Engineer: The target is a DUF86 domain-containing protein from Methylococcaceae: MSQMLLQTIEEAGVAVLTLCEGIEESEFAKSRLTRQEVCRQLGILGVAAHGLAPSMQAALPEIDWASWSNMAESEAKDNPRLWQVISVLVPETLMWLRVYRNQQPELFRTASV

The starting antibody Fv, numbered sequentially along each chain, is: VH: DVQLQESGPSLVKPSQTLSLTCSVTGDFLEYIGLSWIRKFPGNRLEYMGYVSYFGDTYYNPSLKSRISITRDTSKNQYYLDLNSVTTEDTATYYCANAPLVYWGQGTLVTVSA VL: DIVLTQSPATLSVTPGNSVSLSCRASQSVSNKLHWYQQKSHESPRLLIKAATIRLSGIPSRFSGSGSGTDFTLSINSVETEDFGMYFCQQEDSDPWTFGGGTKLEIK

In silico complex, binder last:
């Protein structure tokens, strides 16, 4: 279960960055469809992060789980710092997931079946 | 492995522009962005600014009129330009990823006539 | 700007003894205070993130504590490879600032 949640977090984070590739904050603010899909992906990420057991969050302590828990409890659309979430928090979260995937791949291992 | 390396001139004359390049190799998450930091004689560290993958910049207000940080994602290179230098800009210059986890080795730049 | 005052400026210690390094902020930085080590002729190395979070690969003898304005880096049973400079850095308010450093040296 935790491996599936970590994978969901990673996939949602990558989707956010892909949706925003090549655009600036001012363009993002004007693009209603891009903002809607980004907010949907951030919601998926936040729910998955909230669903991680405290012991799993403690195993990856560099990730700002508190910020993601706040994301899961509020709509991303209403977040006045949404661009900072996209441009800072998401990349930092993905960086630490990559570090842990390289150093402790067992945390990410899915069932063989 | 992630590797960052600063390059550029070691000596710059007053009133000129200091231009440095940070080359990034290895398992670097490009979406994280890149920071520049300098260390003055006497061991004082100053955070200069960063550029995000999306082109957002932050500059220390003490440098804001003189500094430019840019990137070329096709070359995995990031650039620092510091205009109108004086001898007070003599320092060791470091690039680091945006959260300051991976650092380059540093390059000493001396500003003198 | 937020000023980070580190004390002592220099700390001489015999290997095997424990030490505490202080960082005091001019205003609250919440938990957004980080600790770096810099050995001679090397780049800074992040040890502790967000006041208390030890990075992967950092020996367990290092620990961080504090919040708000008063922060401590503790090193249990100092080893010879621990000598060098230690800096705190805050990311709560712009501009991000560093402390002046504490030099840890062999007694």
């Amino acid at each position: 279960m935790s491996q599936m949640l970590l994978q969901t977090i990673e996939e949602a984070g990558v989707a956010v960055l892909t949706l925003c590739e090549g655009i600036e904050e001012s363009e993002f603010a004007k693009s209603r469809l891009t903002r809607q899909e980004v907010c949907r992906q951030l919601g998926i990420l936040g729910v998955a992060a909230h669903g991680l057991a405290p012991s799993m969050q403690a195993a990856l302590p560099e990730i700002d789980w508190a910020s993601w828990s706040n994301m899961a409890e509020s709509e991303a659309k209403d977040n006045p710092r949404l661009w900072q979430v996209i441009s800072v928090l998401v990349p930092e979260t993905l960086m630490w997931l990559r570090v842990y995937r390289n150093q402790q791949p067992e945390l990410f291992r899915t069932a063989s079946v | 492995d992630v590797q960052l390396q600063e390059s550029g001139p070691s000596l710059v004359k007053p009133s000129q522009t200091l231009s440095l390049t940070c080359s990034v190799t290895g398992d670097f998450l490009e979406y994280i962005g890149l920071s520049w930091i300098r260390k003055f004689p006497g061991n004082r560290l100053e955070y200069m600014g960063y550029v995000s993958y999306f082109g957002d910049t932050y500059y220390n207000p003490s440098l804001k009129s003189r500094i430019s940080i840019t990137r070329d994602t096709s070359k995995n290179q990031y650039y620092l330009d510091l205009n109108s230098v004086t001898t007070e800009d003599t320092a060791t210059y470091y690039c680091a990823n945006a959260p300051l986890v991976y650092w380059g080795q540093g390059t000493l730049v001396t500003v003198s006539a | 700007d937020i000023v980070l005052t580190q004390s002592p400026a220099t700390l001489s210690v015999t290997p095997g003894n424990s030490v505490s390094l202080s960082c005091r902020a001019s205003q609250s930085v919440s938990n957004k205070l980080h600790w770096y080590q810099q050995k001679s002729h090397e780049s800074p190395r992040l040890l502790i993130k967000a006041a208390t979070i030890r990075l992967s690969g950092i020996p367990s003898r290092f620990s961080g504590s504090g919040s708000g304005t008063d922060f401590t880096l503790s090193i249990n049973s100092v080893e010879t490879e621990d000598f060098g400079m230690y800096f705190c850095q805050q990311e709560d308010s712009d501009p991000w600032t560093f402390g002046g450093g504490t030099k840890l040296e062999i007694k």

Analyst: Every structure and outcome here comes from computation, not from measurement.

Engineer: The first mutant combines heavy-chain F28->P with light-chain I53->T and W96->Y. F28 grazes target R98, I53 rests on target P61 and E62, and W96 has no stable contact. Should these mutations be avoided?

Analyst: Not necessarily; they are predicted to be neutral, and the starting design remains the current lead. T53 keeps the same partners, while P28 and Y96 make no lasting contact. Heavy-chain E30 takes over a hydrogen bond to target N102 from heavy-chain D27, so gains may offset losses.

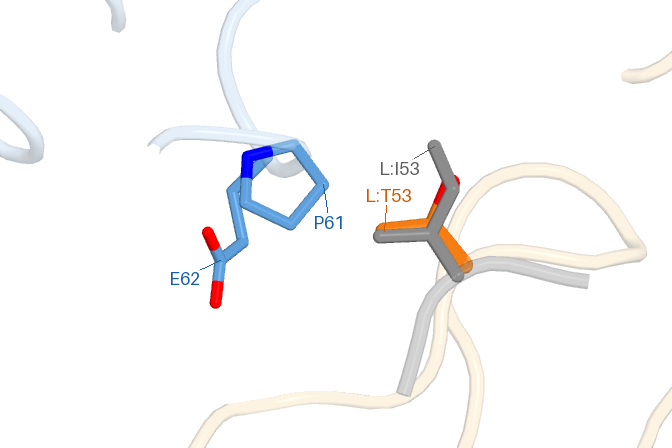
Light-chain I53->T beside target P61 and E62, with the old side chain gray, the new one orange and target residues blue. In every panel, a dashed line is a polar contact in that particular model; the text counts only contacts that most of the models share.

Engineer: Next come heavy-chain P99->F and V101->Y in CDR-H3. P99 touches target M95, and V101 touches target W96. Is this mutant worse at binding than the current lead?

Analyst: No, it is predicted to be better and becomes the current lead. The pose shifts, with F99 against target V88, L89 and E92, and Y101 against target E62 and W96. The larger rings probably cover more of this largely hydrophobic surface, though their contributions cannot be separated.

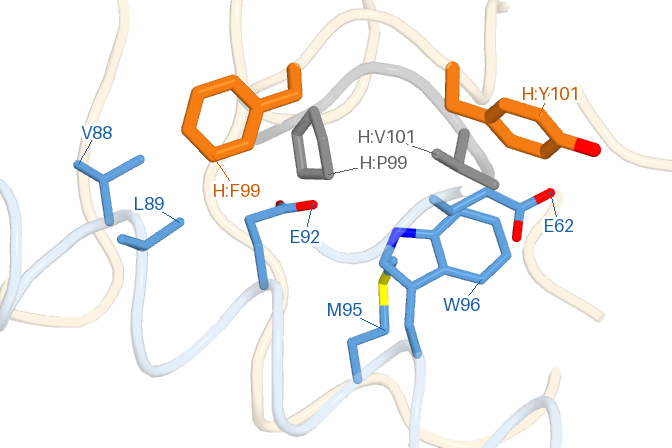
Heavy-chain P99->F and V101->Y with target E62, V88, L89, E92, M95 and W96.

Engineer: Heavy-chain F54, in CDR-H2, nestles among target L17, C20, W83, I86 and S87. Is F54->N predicted to be the better binder?

Analyst: No, it is predicted to be far worse, and no reliable pose emerges. A small polar amide presumably cannot replace the ring on that hydrophobic patch.

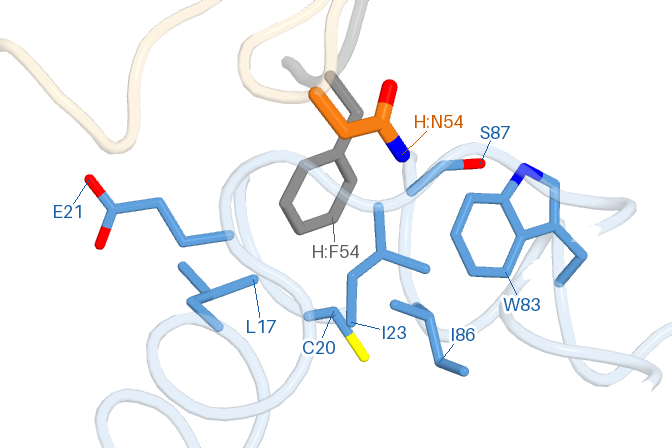
Heavy-chain F54->N with target L17, C20, E21, I23, W83, I86 and S87.

Engineer: Now heavy-chain F54->N comes with Y53->F and A98->Q. Y53 touches target L17 and P91, while A98 lies against target E92 and makes a backbone hydrogen bond with it. True or false: this mutant no longer binds as well as the current lead.

Analyst: False; predicted binding improves, and all three mutations carry forward. In a shifted pose, F53 takes over target L17, C20, I86 and S87. N54 touches target W83 and hydrogen-bonds to the backbone of target I23, while Q98 bonds to the backbone of target S87. Asparagine is probably acceptable now because a neighboring ring fills the patch.

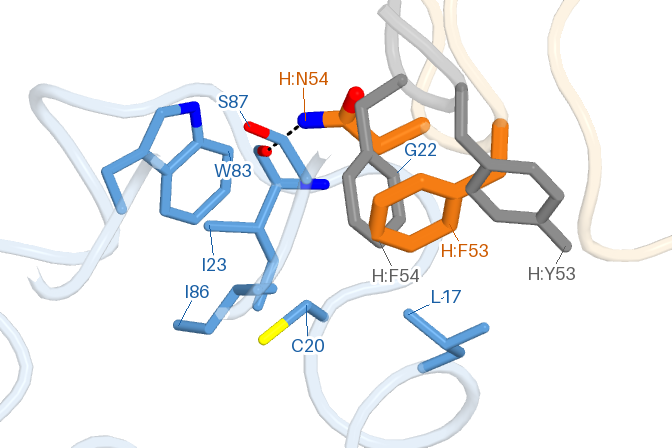
Heavy-chain F54->N and Y53->F with target L17, C20, G22, I23, W83, I86 and S87.

Engineer: Take heavy-chain N54->F with F99->P, restoring the starting residues. N54 has those target I23 and W83 contacts, and F99 now covers target V88, P91, E92 and M95. Should the pair be avoided?

Analyst: Yes, predicted binding drops sharply, with no trustworthy pose. F54 may compete with F53 for space, and proline offers less surface than phenylalanine, but either mutation could be responsible.

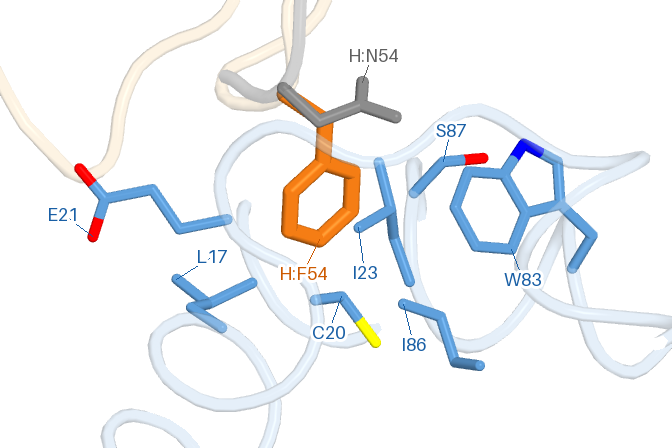
Heavy-chain N54->F with target L17, C20, E21, I23, W83, I86 and S87.

Engineer: Heavy-chain F53 sits on target L17, C20, I86 and S87. Is F53->W worse than the current lead?

Analyst: No, it is predicted to be equivalent, so F53 stays. Tryptophan loses target C20, keeps the rest and hydrogen-bonds to the backbone of target L17. The patch seems to accept either ring.

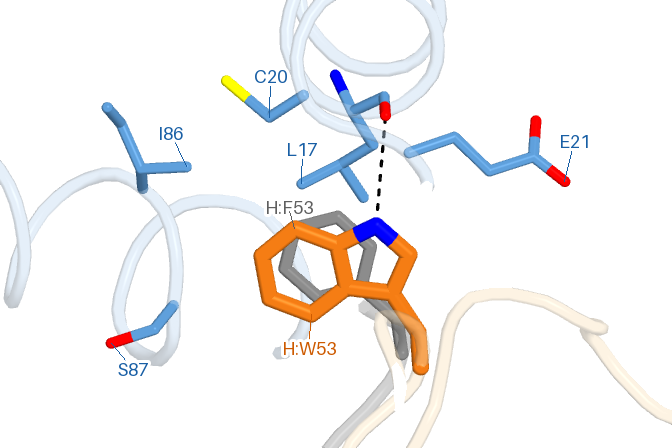
Heavy-chain F53->W with target L17, C20, E21, I86 and S87.

Engineer: Consider heavy-chain F99->W and Y101->F with light-chain R54->Q. F99 spans target V88, P91, E92 and M95, Y101 lies on target M95, W96 and V99, and R54 brushes target E62. Is this predicted to bind better?

Analyst: No, predicted much worse. W99 loses target V88, F101 loses target M95, and Q54 still only brushes target E62. The salt bridge from heavy-chain D27 to target R98 disappears, as does heavy-chain Q98's hydrogen bond. CDR-H3 may need a precise fit, though no mutation is isolated.

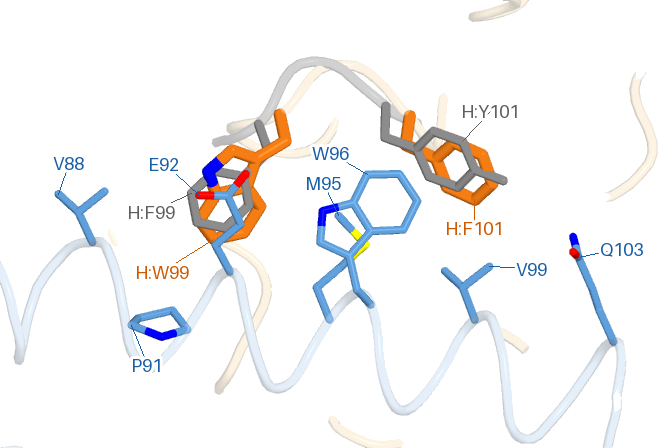
Heavy-chain F99->W and Y101->F with target V88, P91, E92, M95, W96, V99 and Q103.

Engineer: Another mutant has heavy-chain I32->L and Y101->R with light-chain I53->L. I32 touches target P91 and M95, Y101 target M95, W96 and V99, and I53 target P61 and E62. True or false: it binds less well than the current lead.

Analyst: True, far less well in the prediction, which finds no convincing pose. Putting charged arginine on a hydrophobic surface is a plausible cause, but the leucines could contribute.

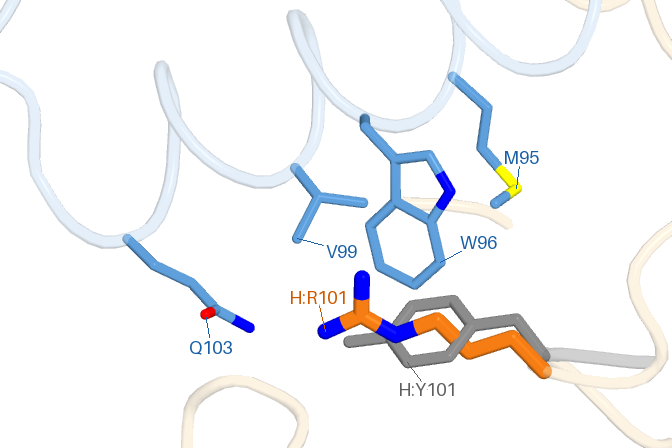
Heavy-chain Y101->R, overlaid on the current lead's pose, with target M95, W96, V99 and Q103.

Engineer: What about heavy-chain F28->D with Y101->I? F28 leans on target M95 and R98, and Y101 has the same partners as before. Should they be avoided?

Analyst: Yes, expected binding falls steeply. D28 keeps only target R98, I101 no longer reaches target V99, and heavy-chain D27 loses its salt bridge. Both replacements are smaller, so reduced hydrophobic coverage may be to blame.

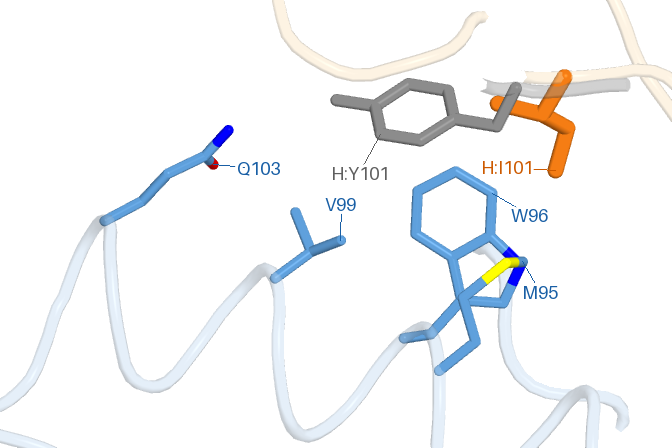
Heavy-chain Y101->I with target M95, W96, V99 and Q103.

Engineer: Heavy-chain I32, in CDR-H1, contacts target P91 and M95. Is I32->F worse at binding?

Analyst: No, it is modelled as equivalent, and I32 stays. The ring keeps those partners and adds target L17 and L94. There seems to be room, but the extra contact brings no clear gain.

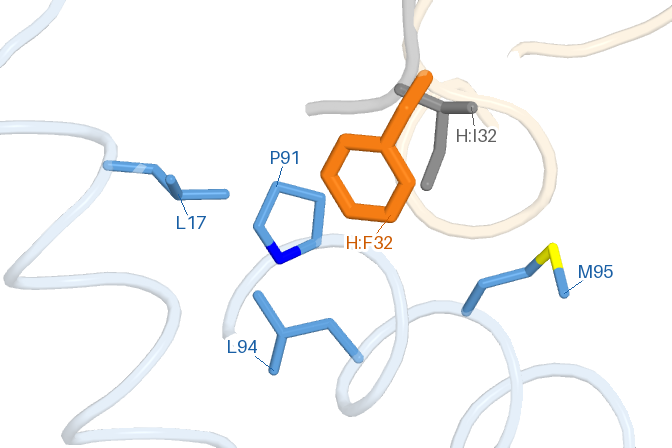
Heavy-chain I32->F with target L17, P91, L94 and M95.

Engineer: Heavy-chain E30, in the same loop, has no consistent target contact. Is E30->L predicted to be the better binder?

Analyst: Yes, predicted better, and it becomes the current lead. L30 rests against target R98, probably along the nonpolar stretch of its side chain. Heavy-chain L29, I32 and Y102 also gain target L94, L17 and V99 respectively, suggesting a snugger fit overall.

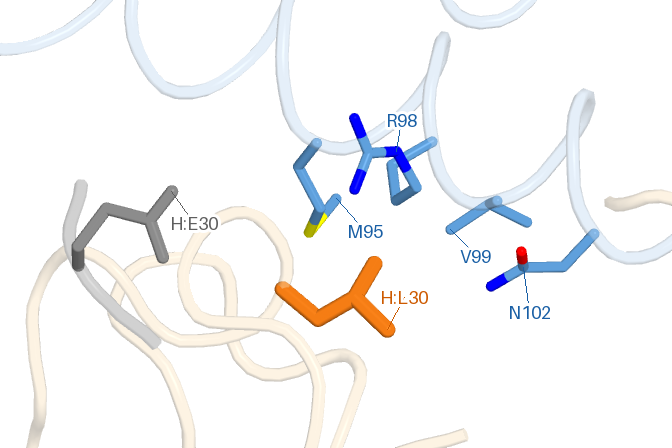
Heavy-chain E30->L, with the two binders superimposed, beside target M95, R98, V99 and N102.

Engineer: Next are heavy-chain L29->Y and light-chain R54->F. L29 fits against target V14, L94 and R98, while R54 skims target E62. True or false: this mutant no longer binds as well.

Analyst: True, it is expected to bind less well. Y29 hydrogen-bonds to target E10 and keeps R98, but leaves V14 and L94. Heavy-chain D27 and L30 both lose target R98, and light-chain F54 remains marginal. Tyrosine may disturb CDR-H1, though it is not tested alone.

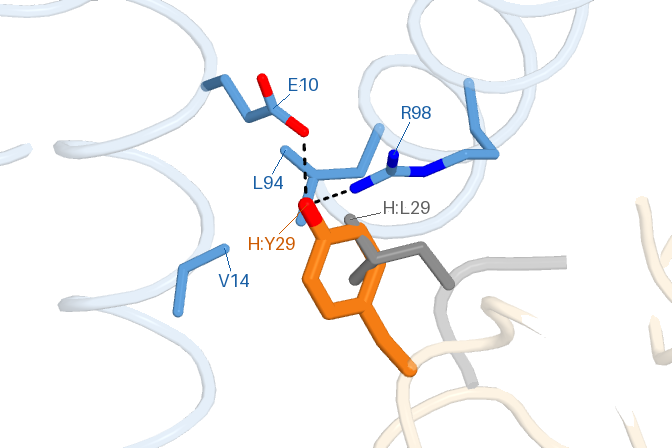
Heavy-chain L29->Y with target E10, V14, L94 and R98.

Engineer: Heavy-chain G33 has no stable contact with the target. Should G33->Q be avoided?

Analyst: Yes, computed binding drops. Q33 makes no lasting contact either, while heavy-chain L29 loses target L94 and heavy-chain F53 loses target I86. The effect looks indirect, perhaps because adding a side chain reshapes the loops.

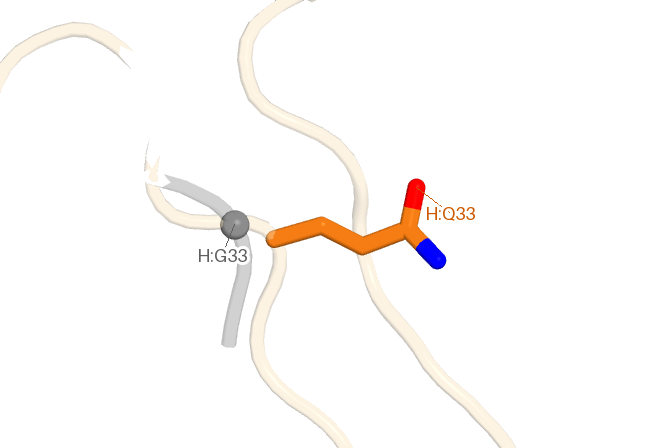
Heavy-chain G33->Q, with no target residue near enough to draw.

Engineer: Heavy-chain S52, in CDR-H2, also lacks a steady partner. Is S52->N worse than the current lead?

Analyst: No, the predictions are equivalent, and S52 stays. N52 only grazes target S87, probably too lightly to matter.

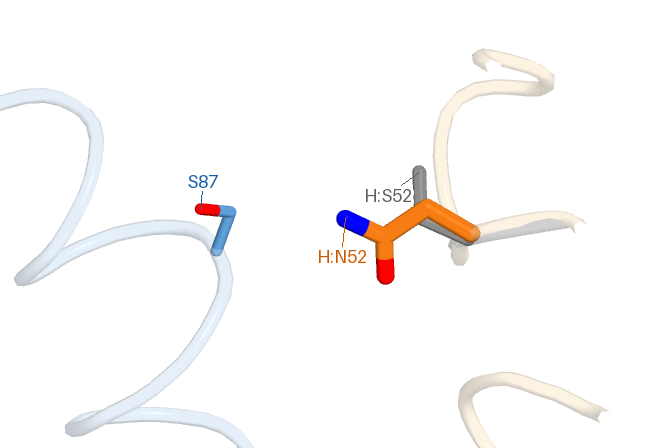
Heavy-chain S52->N beside target S87.

Engineer: Suppose heavy-chain S52->N comes with heavy-chain Y58->D and light-chain D92->Y. None of the old residues consistently touches the target. Is that predicted to bind better?

Analyst: No, predicted comparable, so none is kept. N52 again grazes target S87, and heavy-chain L29 loses target L94. D58 and Y92 make no stable contact, which may explain why their charge changes are tolerated.

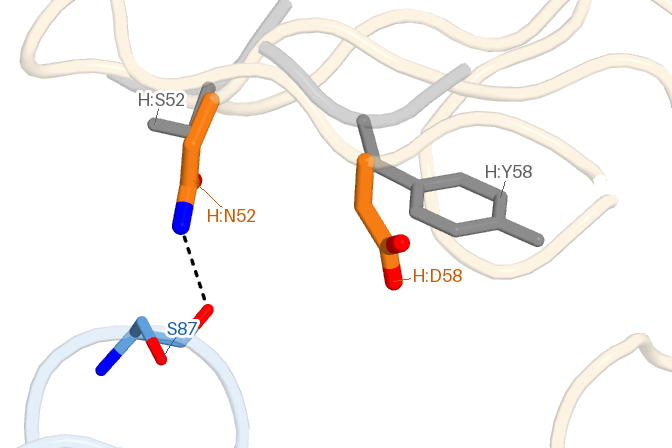
Heavy-chain S52->N and Y58->D with target S87.

Engineer: Now take heavy-chain F99->L and Y101->W with light-chain I53->L. F99 and Y101 together cover target V88, P91, E92, M95, W96 and V99, and I53 meets target P61 and E62. True or false: binding falls below the current lead's.

Analyst: True, it is predicted to fall far below, without a dependable pose. All the replacements are hydrophobic, so shape probably matters too, but the cause cannot be pinned on one position.

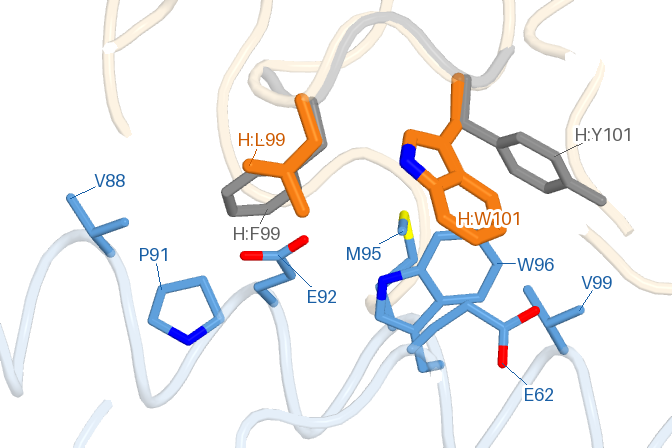
Heavy-chain F99->L and Y101->W, overlaid on the current lead's pose, with target E62, V88, P91, E92, M95, W96 and V99.

Engineer: Light-chain S30, in CDR-L1, has no regular target contact. Should S30->G be avoided?

Analyst: Not necessarily; it is predicted to be neutral, and S30 stays. Glycine makes no steady contact either, so this position appears to lie outside the interface.

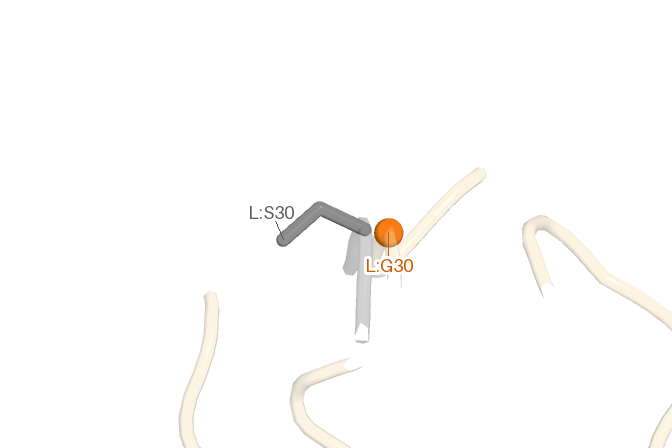
Light-chain S30->G, with no target residue near enough to draw.

Engineer: Which design is best overall?

Analyst: The one carrying heavy-chain E30->L, Y53->F, F54->N, A98->Q, P99->F and V101->Y, with the light chain unchanged. It has a confidently modelled interface and is predicted to bind far better than the start: VH: DVQLQESGPSLVKPSQTLSLTCSVTGDFLLYIGLSWIRKFPGNRLEYMGYVSFNGDTYYNPSLKSRISITRDTSKNQYYLDLNSVTTEDTATYYCANQFLYYWGQGTLVTVSA VL: DIVLTQSPATLSVTPGNSVSLSCRASQSVSNKLHWYQQKSHESPRLLIKAATIRLSGIPSRFSGSGSGTDFTLSINSVETEDFGMYFCQQEDSDPWTFGGGTKLEIK

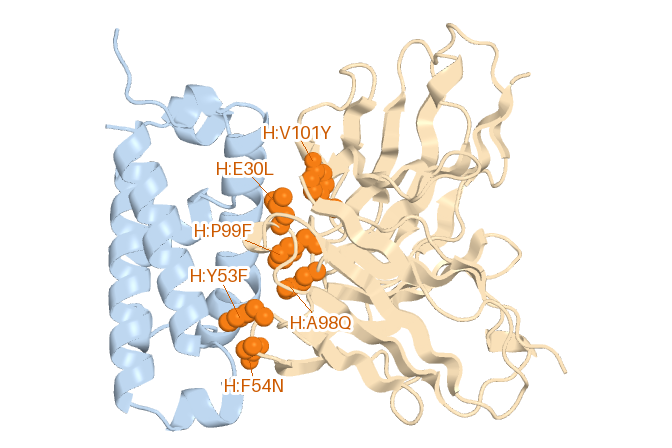
The final complex, with the target pale blue, the binder pale orange and side chains that differ from the start as orange spheres.

Engineer: What does this target want from a binder?

Analyst: The predictions favor well-fitted hydrophobic side chains on its helices. That means phenylalanine or tryptophan at heavy-chain 53 for the target patch around L17 and I86, and heavy-chain F99 and Y101 over the target stretch from V88 to V99. In CDR-H1, they favor leucines at 29 and 30 near target R98, and isoleucine or phenylalanine at 32.

Polar contacts complete the modelled interface. Heavy-chain D27 pairs with target R98, and the amides of heavy-chain N54 and Q98 bond to the target backbone. Light-chain K49, I53, L55 and S56 gather around target E62, with K49 also forming a salt bridge to target E92.

The predictions disfavor leaving the CDR-H2 patch without its ring and replacing heavy-chain G33 with glutamine, and they caution against tyrosine at heavy-chain 29. Once heavy-chain F99 and Y101 are in place, every mutant altering either is predicted to be far worse, though each carries other mutations too.